# A nanobody against a Lachnospiraceae DUF4397 protein

The starting design was a 119-residue nanobody that sat against several loops and adjoining strands of a DUF4397 domain-containing protein from Lachnospiraceae. Every structure and binding effect described here was computed, not measured.

Target, possibly one domain of the protein: MMDFDQEDYGLIADSEEERSIGPFARVRFMHAASGYGPMNIHVDDLAVNQLNFGTASTFATIPDGFAMVTISSSRMPRVALIRRNMLFPAGSVLTAVIVNSPDGLDLKLIPEL

Starting nanobody: QVQLVESGGGLVQAGGSLRLSCAASGSISSDNFMGWYRQAPGKQRELVATIDTDGETDYADSVKGRFTISRDNAKNTVYLQMNSLKPEDTAVYYCRHGEYVGAVYYPYWGQGTQVTVSS

Predicted starting complex, target first:
Amino acid sequence: MMDFDQEDYGLIADSEEERSIGPFARVRFMHAASGYGPMNIHVDDLAVNQLNFGTASTFATIPDGFAMVTISSSRMPRVALIRRNMLFPAGSVLTAVIVNSPDGLDLKLIPEL
Amino acid sequence: QVQLVESGGGLVQAGGSLRLSCAASGSISSDNFMGWYRQAPGKQRELVATIDTDGETDYADSVKGRFTISRDNAKNTVYLQMNSLKPEDTAVYYCRHGEYVGAVYYPYWGQGTQVTVSS
């Protein structure tokens, strides 16, 4: 069962500056879902394209806080396989692993610390 | 708000064909996509094919050339034409409907239809 029942919260548009000079999080993505083709991942402005099964992306630096994570097939980027608002805590280092699940796909965040 | 009803499953000999249908009812957003997943005994559910409202499609490598997804937007119905069926295609096939209402994403699943391919 794909669960996307979050209400629209955490939308607070930042006023000035704070996001660009605030603390950051680091994240990489790992495609561990057998039977799926290459994937595209978006986290706000971050894009990872053509992530092949059995591979991982490099680490990227993103602003801390909430961000919408969308995982789609590279062949049909508009079709969301996962779309989930996720919290990236300041100072965190995370590996986000895309895995098979009884409902298709799931995304597991594994802290590196 | 959206209900999905699959039909068309059954028992078929290898080399045969089946056509699955999935009708979506309820309040349906025009910004949607539909598709088919399948789950064989003891395996995880896997994507088979997807189609958006513009008619763009994608397929799992294991079914390319044998399966065709199509849709009738007026009926909110998606079809899966399955040709050259193999015993490995035996699974419960689930309809998937994803839609956007504004910025909010809503996924839906059908209850599944059994396809059994005998050798």

Numbering is sequential along each chain, not an antibody scheme, and all changes were in the nanobody. Its acidic CDR2 faced two target arginines: D52 and D54 formed salt bridges with R78, and D58 with R75. In CDR1, F33 rested on target V79 and A80. In CDR3, Y100 and Y105 lay against target R83, while the framework reached target Y36 and the stretch from N100 to D103.

## CDR2, CDR3 and the target's arginines

Trial 1 changed D to V at position 52 in CDR2, and the modelled interaction got weaker. The aspartate had touched target M76 as well as pairing with R78. Valine cannot form that ion pair, a plausible cost, although the variant could not be placed reliably on the target.

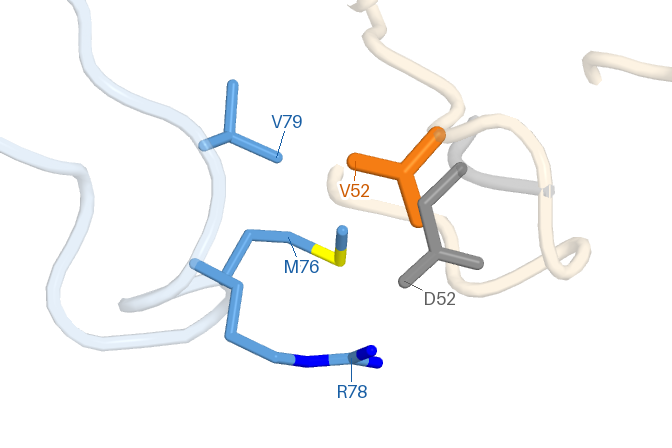
D to V at position 52, with the old side chain gray, the new one orange and target M76, R78 and V79 blue. Only one of the repeated predictions is pictured each time, with dashes for its possible hydrogen bonds; a bond that most other predictions lack is treated as absent in the text.

Trial 2 combined D to E at position 58 with Y to W at position 100, and was favored by the calculation. E58 kept a hydrogen bond to target S73 and contact with R75, but lost the salt bridge and the M76 contact. W100 stayed against target R83 and added a hydrogen bond to the R78 backbone. Elsewhere, binder D31 gained a salt bridge with target R78, and the framework gained hydrogen bonds to the backbone of target N100 and P102. Neither change could be credited alone, and both were carried forward.

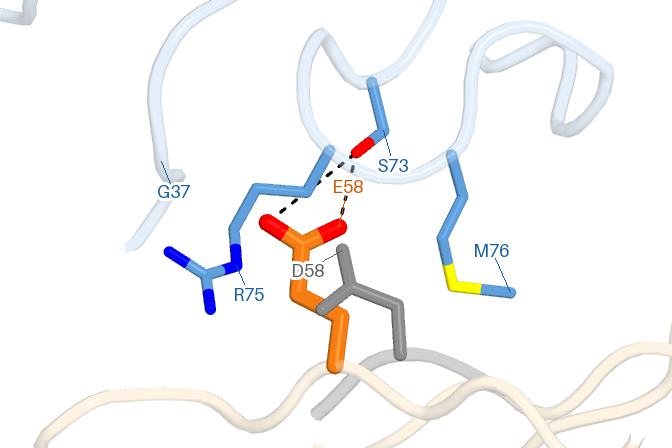
D to E at position 58, beside target G37, S73, R75 and M76.

## CDR1 and the surface from target M76 to R83

Trial 3 changed D to Y at position 31, T to V at position 50 and E to W at position 58, and the modelled interaction got much weaker than in the best design so far. The two acids had faced target R78 and R75, while T50, in CDR2, had rested on target M76 and V79. No dependable pose emerged. Removing two negative charges opposite arginines may have contributed.

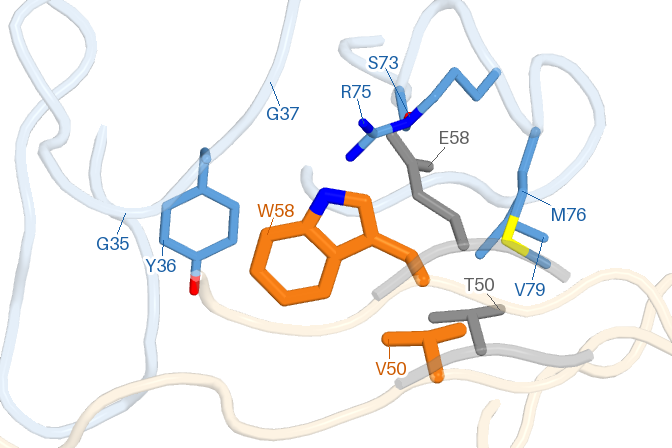
E to W at position 58 and T to V at position 50, near target Y36, S73, R75, M76 and V79.

In trial 4, D to M at position 31, F to W at position 33 and I to V at position 51 were together strongly disfavored by the calculation. F33 had lain against target R78 and V79, whereas I51 had only grazed target M76. The new arrangement was uncertain, but methionine could not have preserved the salt bridge made by binder D31.

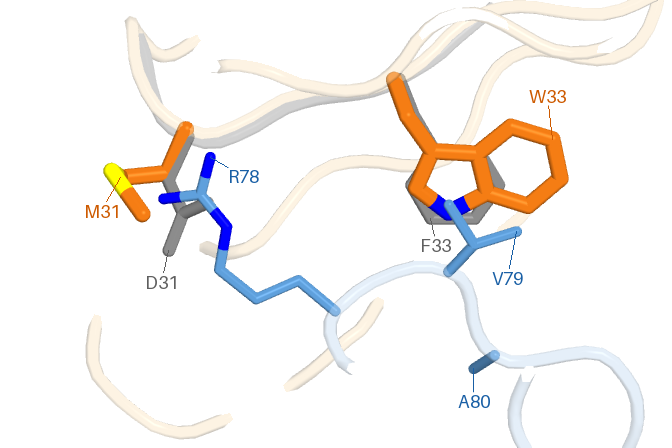
F to W at position 33 and D to M at position 31, laid onto the earlier pose beside target R78, V79 and A80.

Trial 5 changed only D to V at position 31, and the modelled interaction became far weaker. This change alone left the nanobody without a well-defined position, suggesting that the carboxylate's pairing with target R78 helped anchor CDR1.

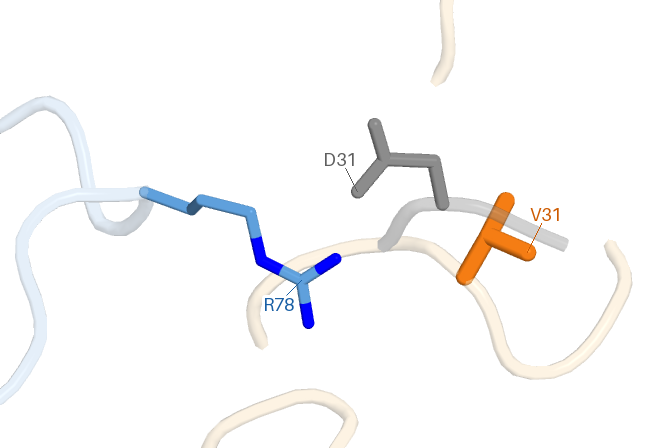
D to V at position 31, overlaid on the earlier pose near target R78.

Trial 6, T to Y at position 50 with W to L at position 100, was heavily disfavored by the calculation. Tyrosine may have been too bulky where threonine met target M76 and V79, and leucine lacks the ring NH with which tryptophan could bond to the target backbone. Without a trustworthy pose, both explanations remained tentative.

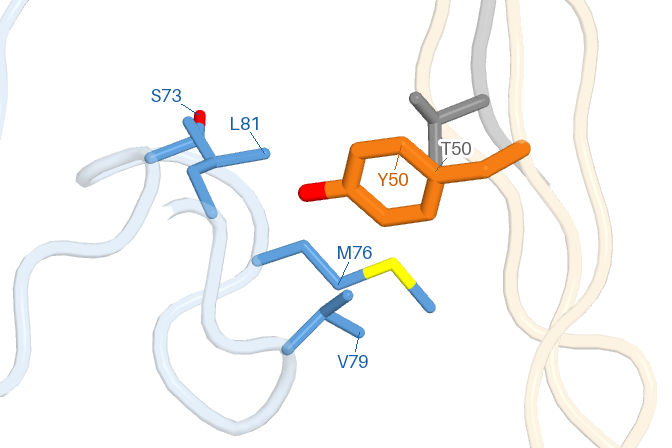
T to Y at position 50, among target S73, M76, V79 and L81.

Trial 7 changed W to F at position 100 and Y to F at position 105, and the modelled interaction weakened sharply. The original CDR3 residues had flanked target R83 and hydrogen-bonded to the backbone of R78 and A80, respectively. The variant's placement was unresolved. Phenylalanine keeps a ring but has no side-chain donor, so aromatic character at both positions was apparently not enough.

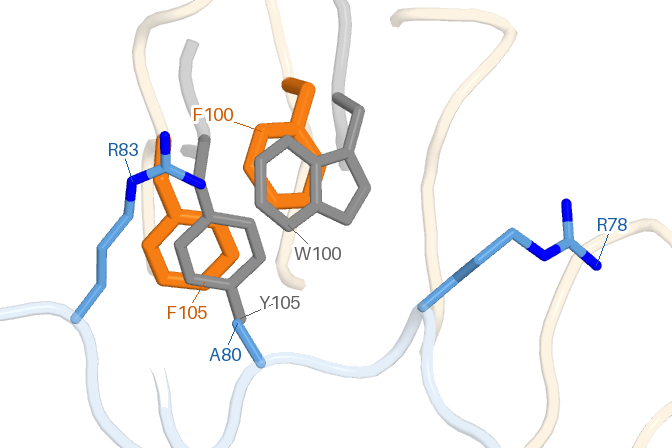
W to F at position 100 and Y to F at position 105, with target R78, A80 and R83.

Trial 8 paired D to N at position 31 with T to S at position 57, which the calculation strongly disfavored. T57, in CDR2, had merely brushed target M76, and the new contacts could not be assigned. Asparagine resembles aspartate in shape but is neutral, so the likelier cause was the lost charge opposite target R78.

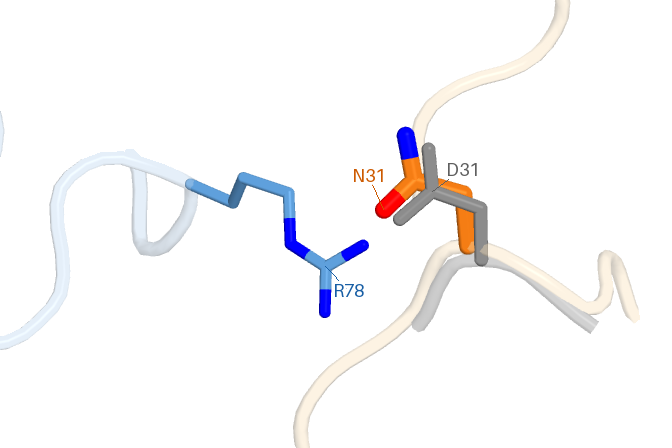
D to N at position 31, superimposed on the earlier pose beside target R78.

With T to D at position 50 in trial 9, the modelled interaction got much weaker. No reliable complex was predicted. Threonine had contacted the nonpolar target residues M76 and V79, where a carboxylate would probably shed water without finding a compensating partner.

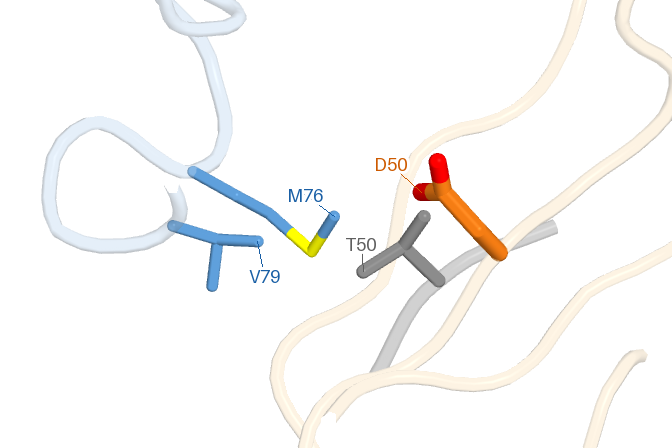
T to D at position 50, next to target M76 and V79.

Trial 10 made the change from F to W at position 33 on its own, and the calculation favored it. Tryptophan stayed on target V79 but lacked the R78 contact, and binder Q44 lost its hydrogen bond to target N100, so the contacts did not explain the gain. W33 was carried forward, and the result suggested that trial 4 had suffered from its other changes.

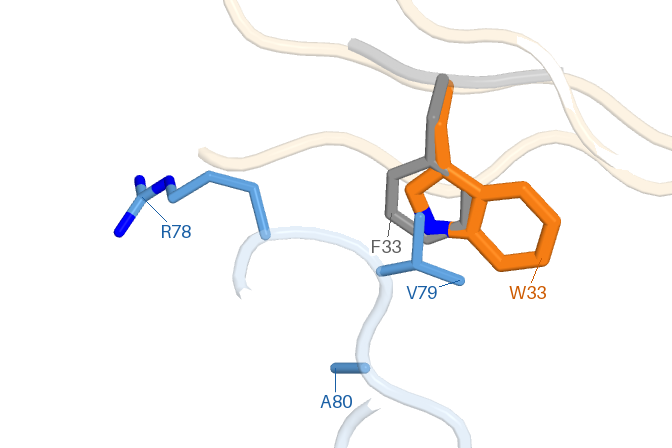
F to W at position 33, with target R78, V79 and A80.

Trial 11, Y to N at position 105, made the modelled interaction far weaker. Tyrosine had covered target A80 and R83 and bonded to the A80 backbone. Asparagine is polar but was probably too short to do the same, although its placement was uncertain.

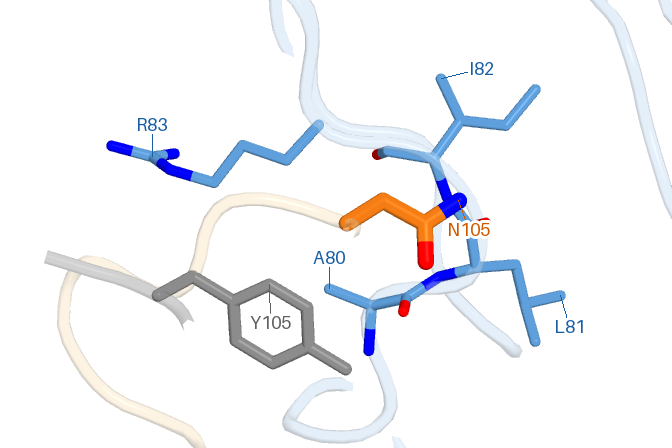
Y to N at position 105, laid onto the earlier pose near target A80, L81, I82 and R83.

## CDR2 along the target loop from R75 to R78

Trial 12 changed T to L at position 50, D to H at position 54 and E to D at position 56, and the modelled interaction got stronger. Leucine kept threonine's contact with target M76. H54 lay against target R78, whereas D54 had by then had no steady partner. The shorter acid at position 56 stayed on target M76 and moved its salt bridge from R75 to R78.

The whole nanobody also shifted. Its D31 exchanged target R78 for R83, W33 reached target L81, and Y37 hydrogen-bonded to target Y36, while Q44 left target N100 and S101. All three changes entered the best design so far, their separate contributions unknown.

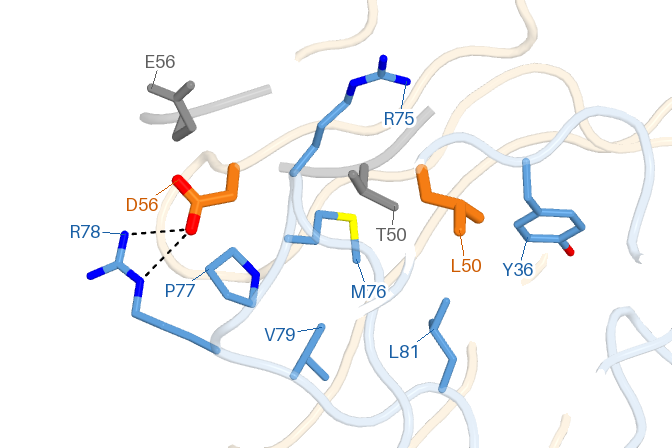
E to D at position 56 and T to L at position 50, near target Y36, R75, M76, R78, V79 and L81.

In trial 13, D to Y at position 56 was strongly disfavored by the calculation. Tyrosine still touched target M76 and R78, but the salt bridge was gone. Contact alone seemed a poor substitute for charge here.

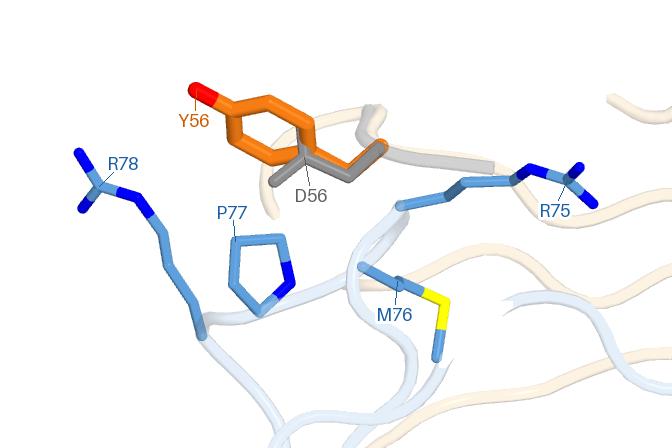
D to Y at position 56, beside target R75, M76, P77 and R78.

Trial 14 changed D to S at position 56 and E to L at position 58, and the modelled interaction weakened greatly. Serine lost the pairing with target R78 and only skimmed R75 and M76. In the shifted pose, E58 had paired with target R75, touched M76 and hydrogen-bonded to S73 and the G37 backbone; leucine simply rested on target Y36. The lost polar contacts probably mattered, though the two changes were not separated.

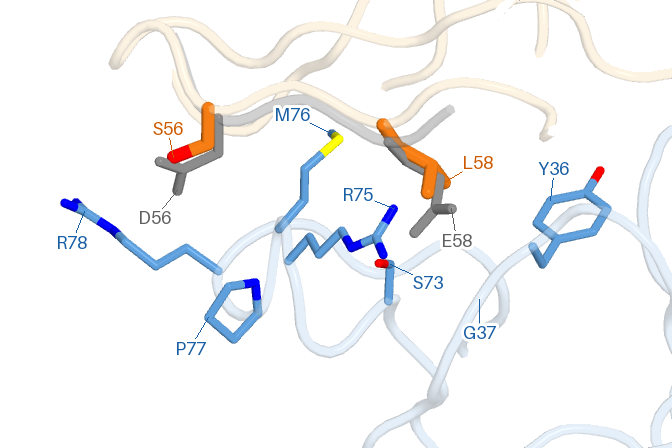
E to L at position 58 and D to S at position 56, with target Y36, G37, S73 and R75 through R78.

Trial 15, H to D at position 54, was disfavored by the calculation. The restored aspartate formed a salt bridge with target R78, where histidine had only packed, but binder D56 lost its own. The two acids may have competed for one arginine.

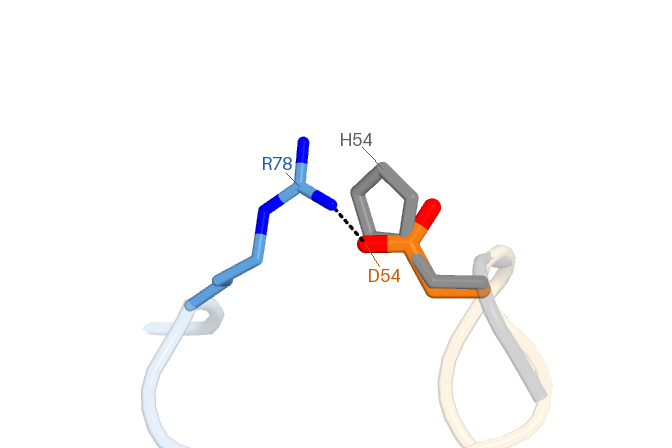
H to D at position 54, next to target R78.

## The nonpolar patch at target M76, V79 and L81

Trial 16 changed W to F at position 33, and the modelled interaction grew stronger. Both rings contacted target V79 and L81, leaving no clear structural explanation. This reversal of trial 10 suggested that the preferred ring size depended on neighboring residues and the shifted pose. F33 was kept.

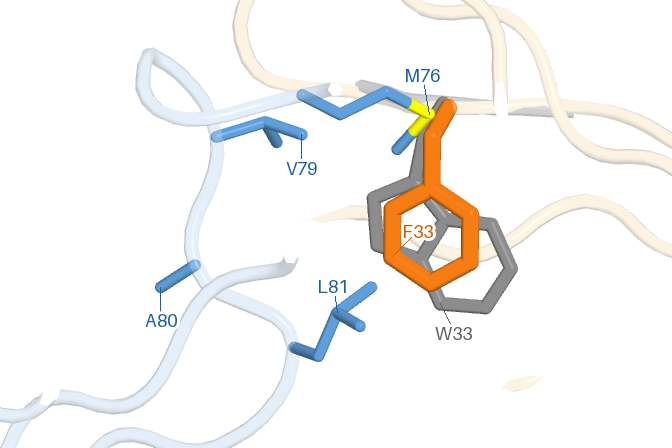
W to F at position 33, among target M76, V79, A80 and L81.

Trial 17 changed L to I at position 50, which the calculation disfavored. Both isomers touched target M76. Binder F33 and D52 even gained contact with that methionine, and E58 packed against target S73, so the contacts did not account for the result. Isoleucine's branching near the backbone may have fitted less well, and leucine stayed.

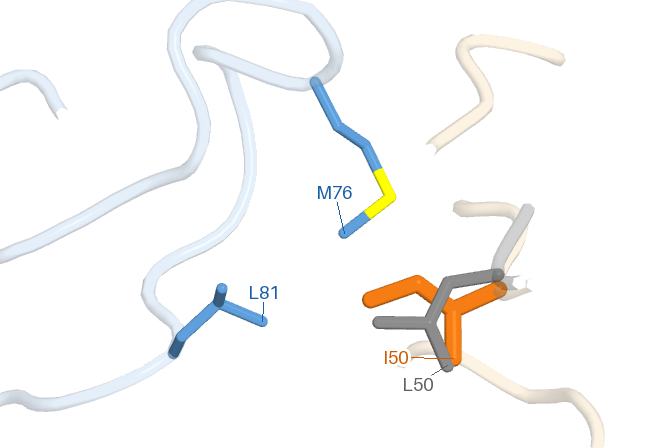
L to I at position 50, with target M76 and L81.

## The interface as a whole

The best design overall came from trial 16 and was strongly favored over the start by the calculation. It carried L50, H54, D56, E58 and W100.

Final nanobody: QVQLVESGGGLVQAGGSLRLSCAASGSISSDNFMGWYRQAPGKQRELVALIDTHGDTEYADSVKGRFTISRDNAKNTVYLQMNSLKPEDTAVYYCRHGEWVGAVYYPYWGQGTQVTVSS

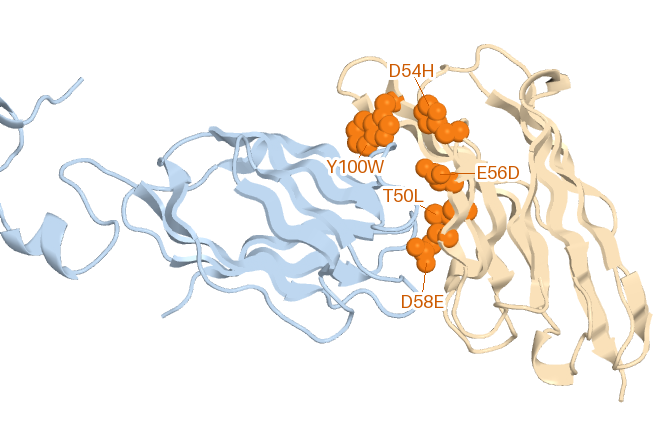
The final complex, with the target pale blue, the nanobody pale orange and side chains that differ from the start as orange spheres.

The predictions favored a binder with well-placed acids: D56 opposite target R78, and E58 opposite target R75 and S73. Beside D56, histidine was preferred to another acid at position 54. Aspartate was also preferred at binder positions 31 and 52 in the earlier poses, although neither formed a salt bridge in the final model.

On the nonpolar patch, the predictions favored leucine at position 50 against target M76 and an aromatic ring at position 33 against target V79 and L81, with phenylalanine preferred in the final setting. In CDR3 they favored rings able to donate hydrogen bonds. W100 finally lay on target A80, I82 and R83 and bonded to the A80 backbone, a bond earlier made by Y105. The framework contacts around target Y36 and D103 were never directly varied.

The changes to avoid, by these predictions, were neutralizing acids paired with arginines, crowding a second acid onto target R78, placing a negative charge at position 50, and stripping the CDR3 aromatics of their rings or donor groups.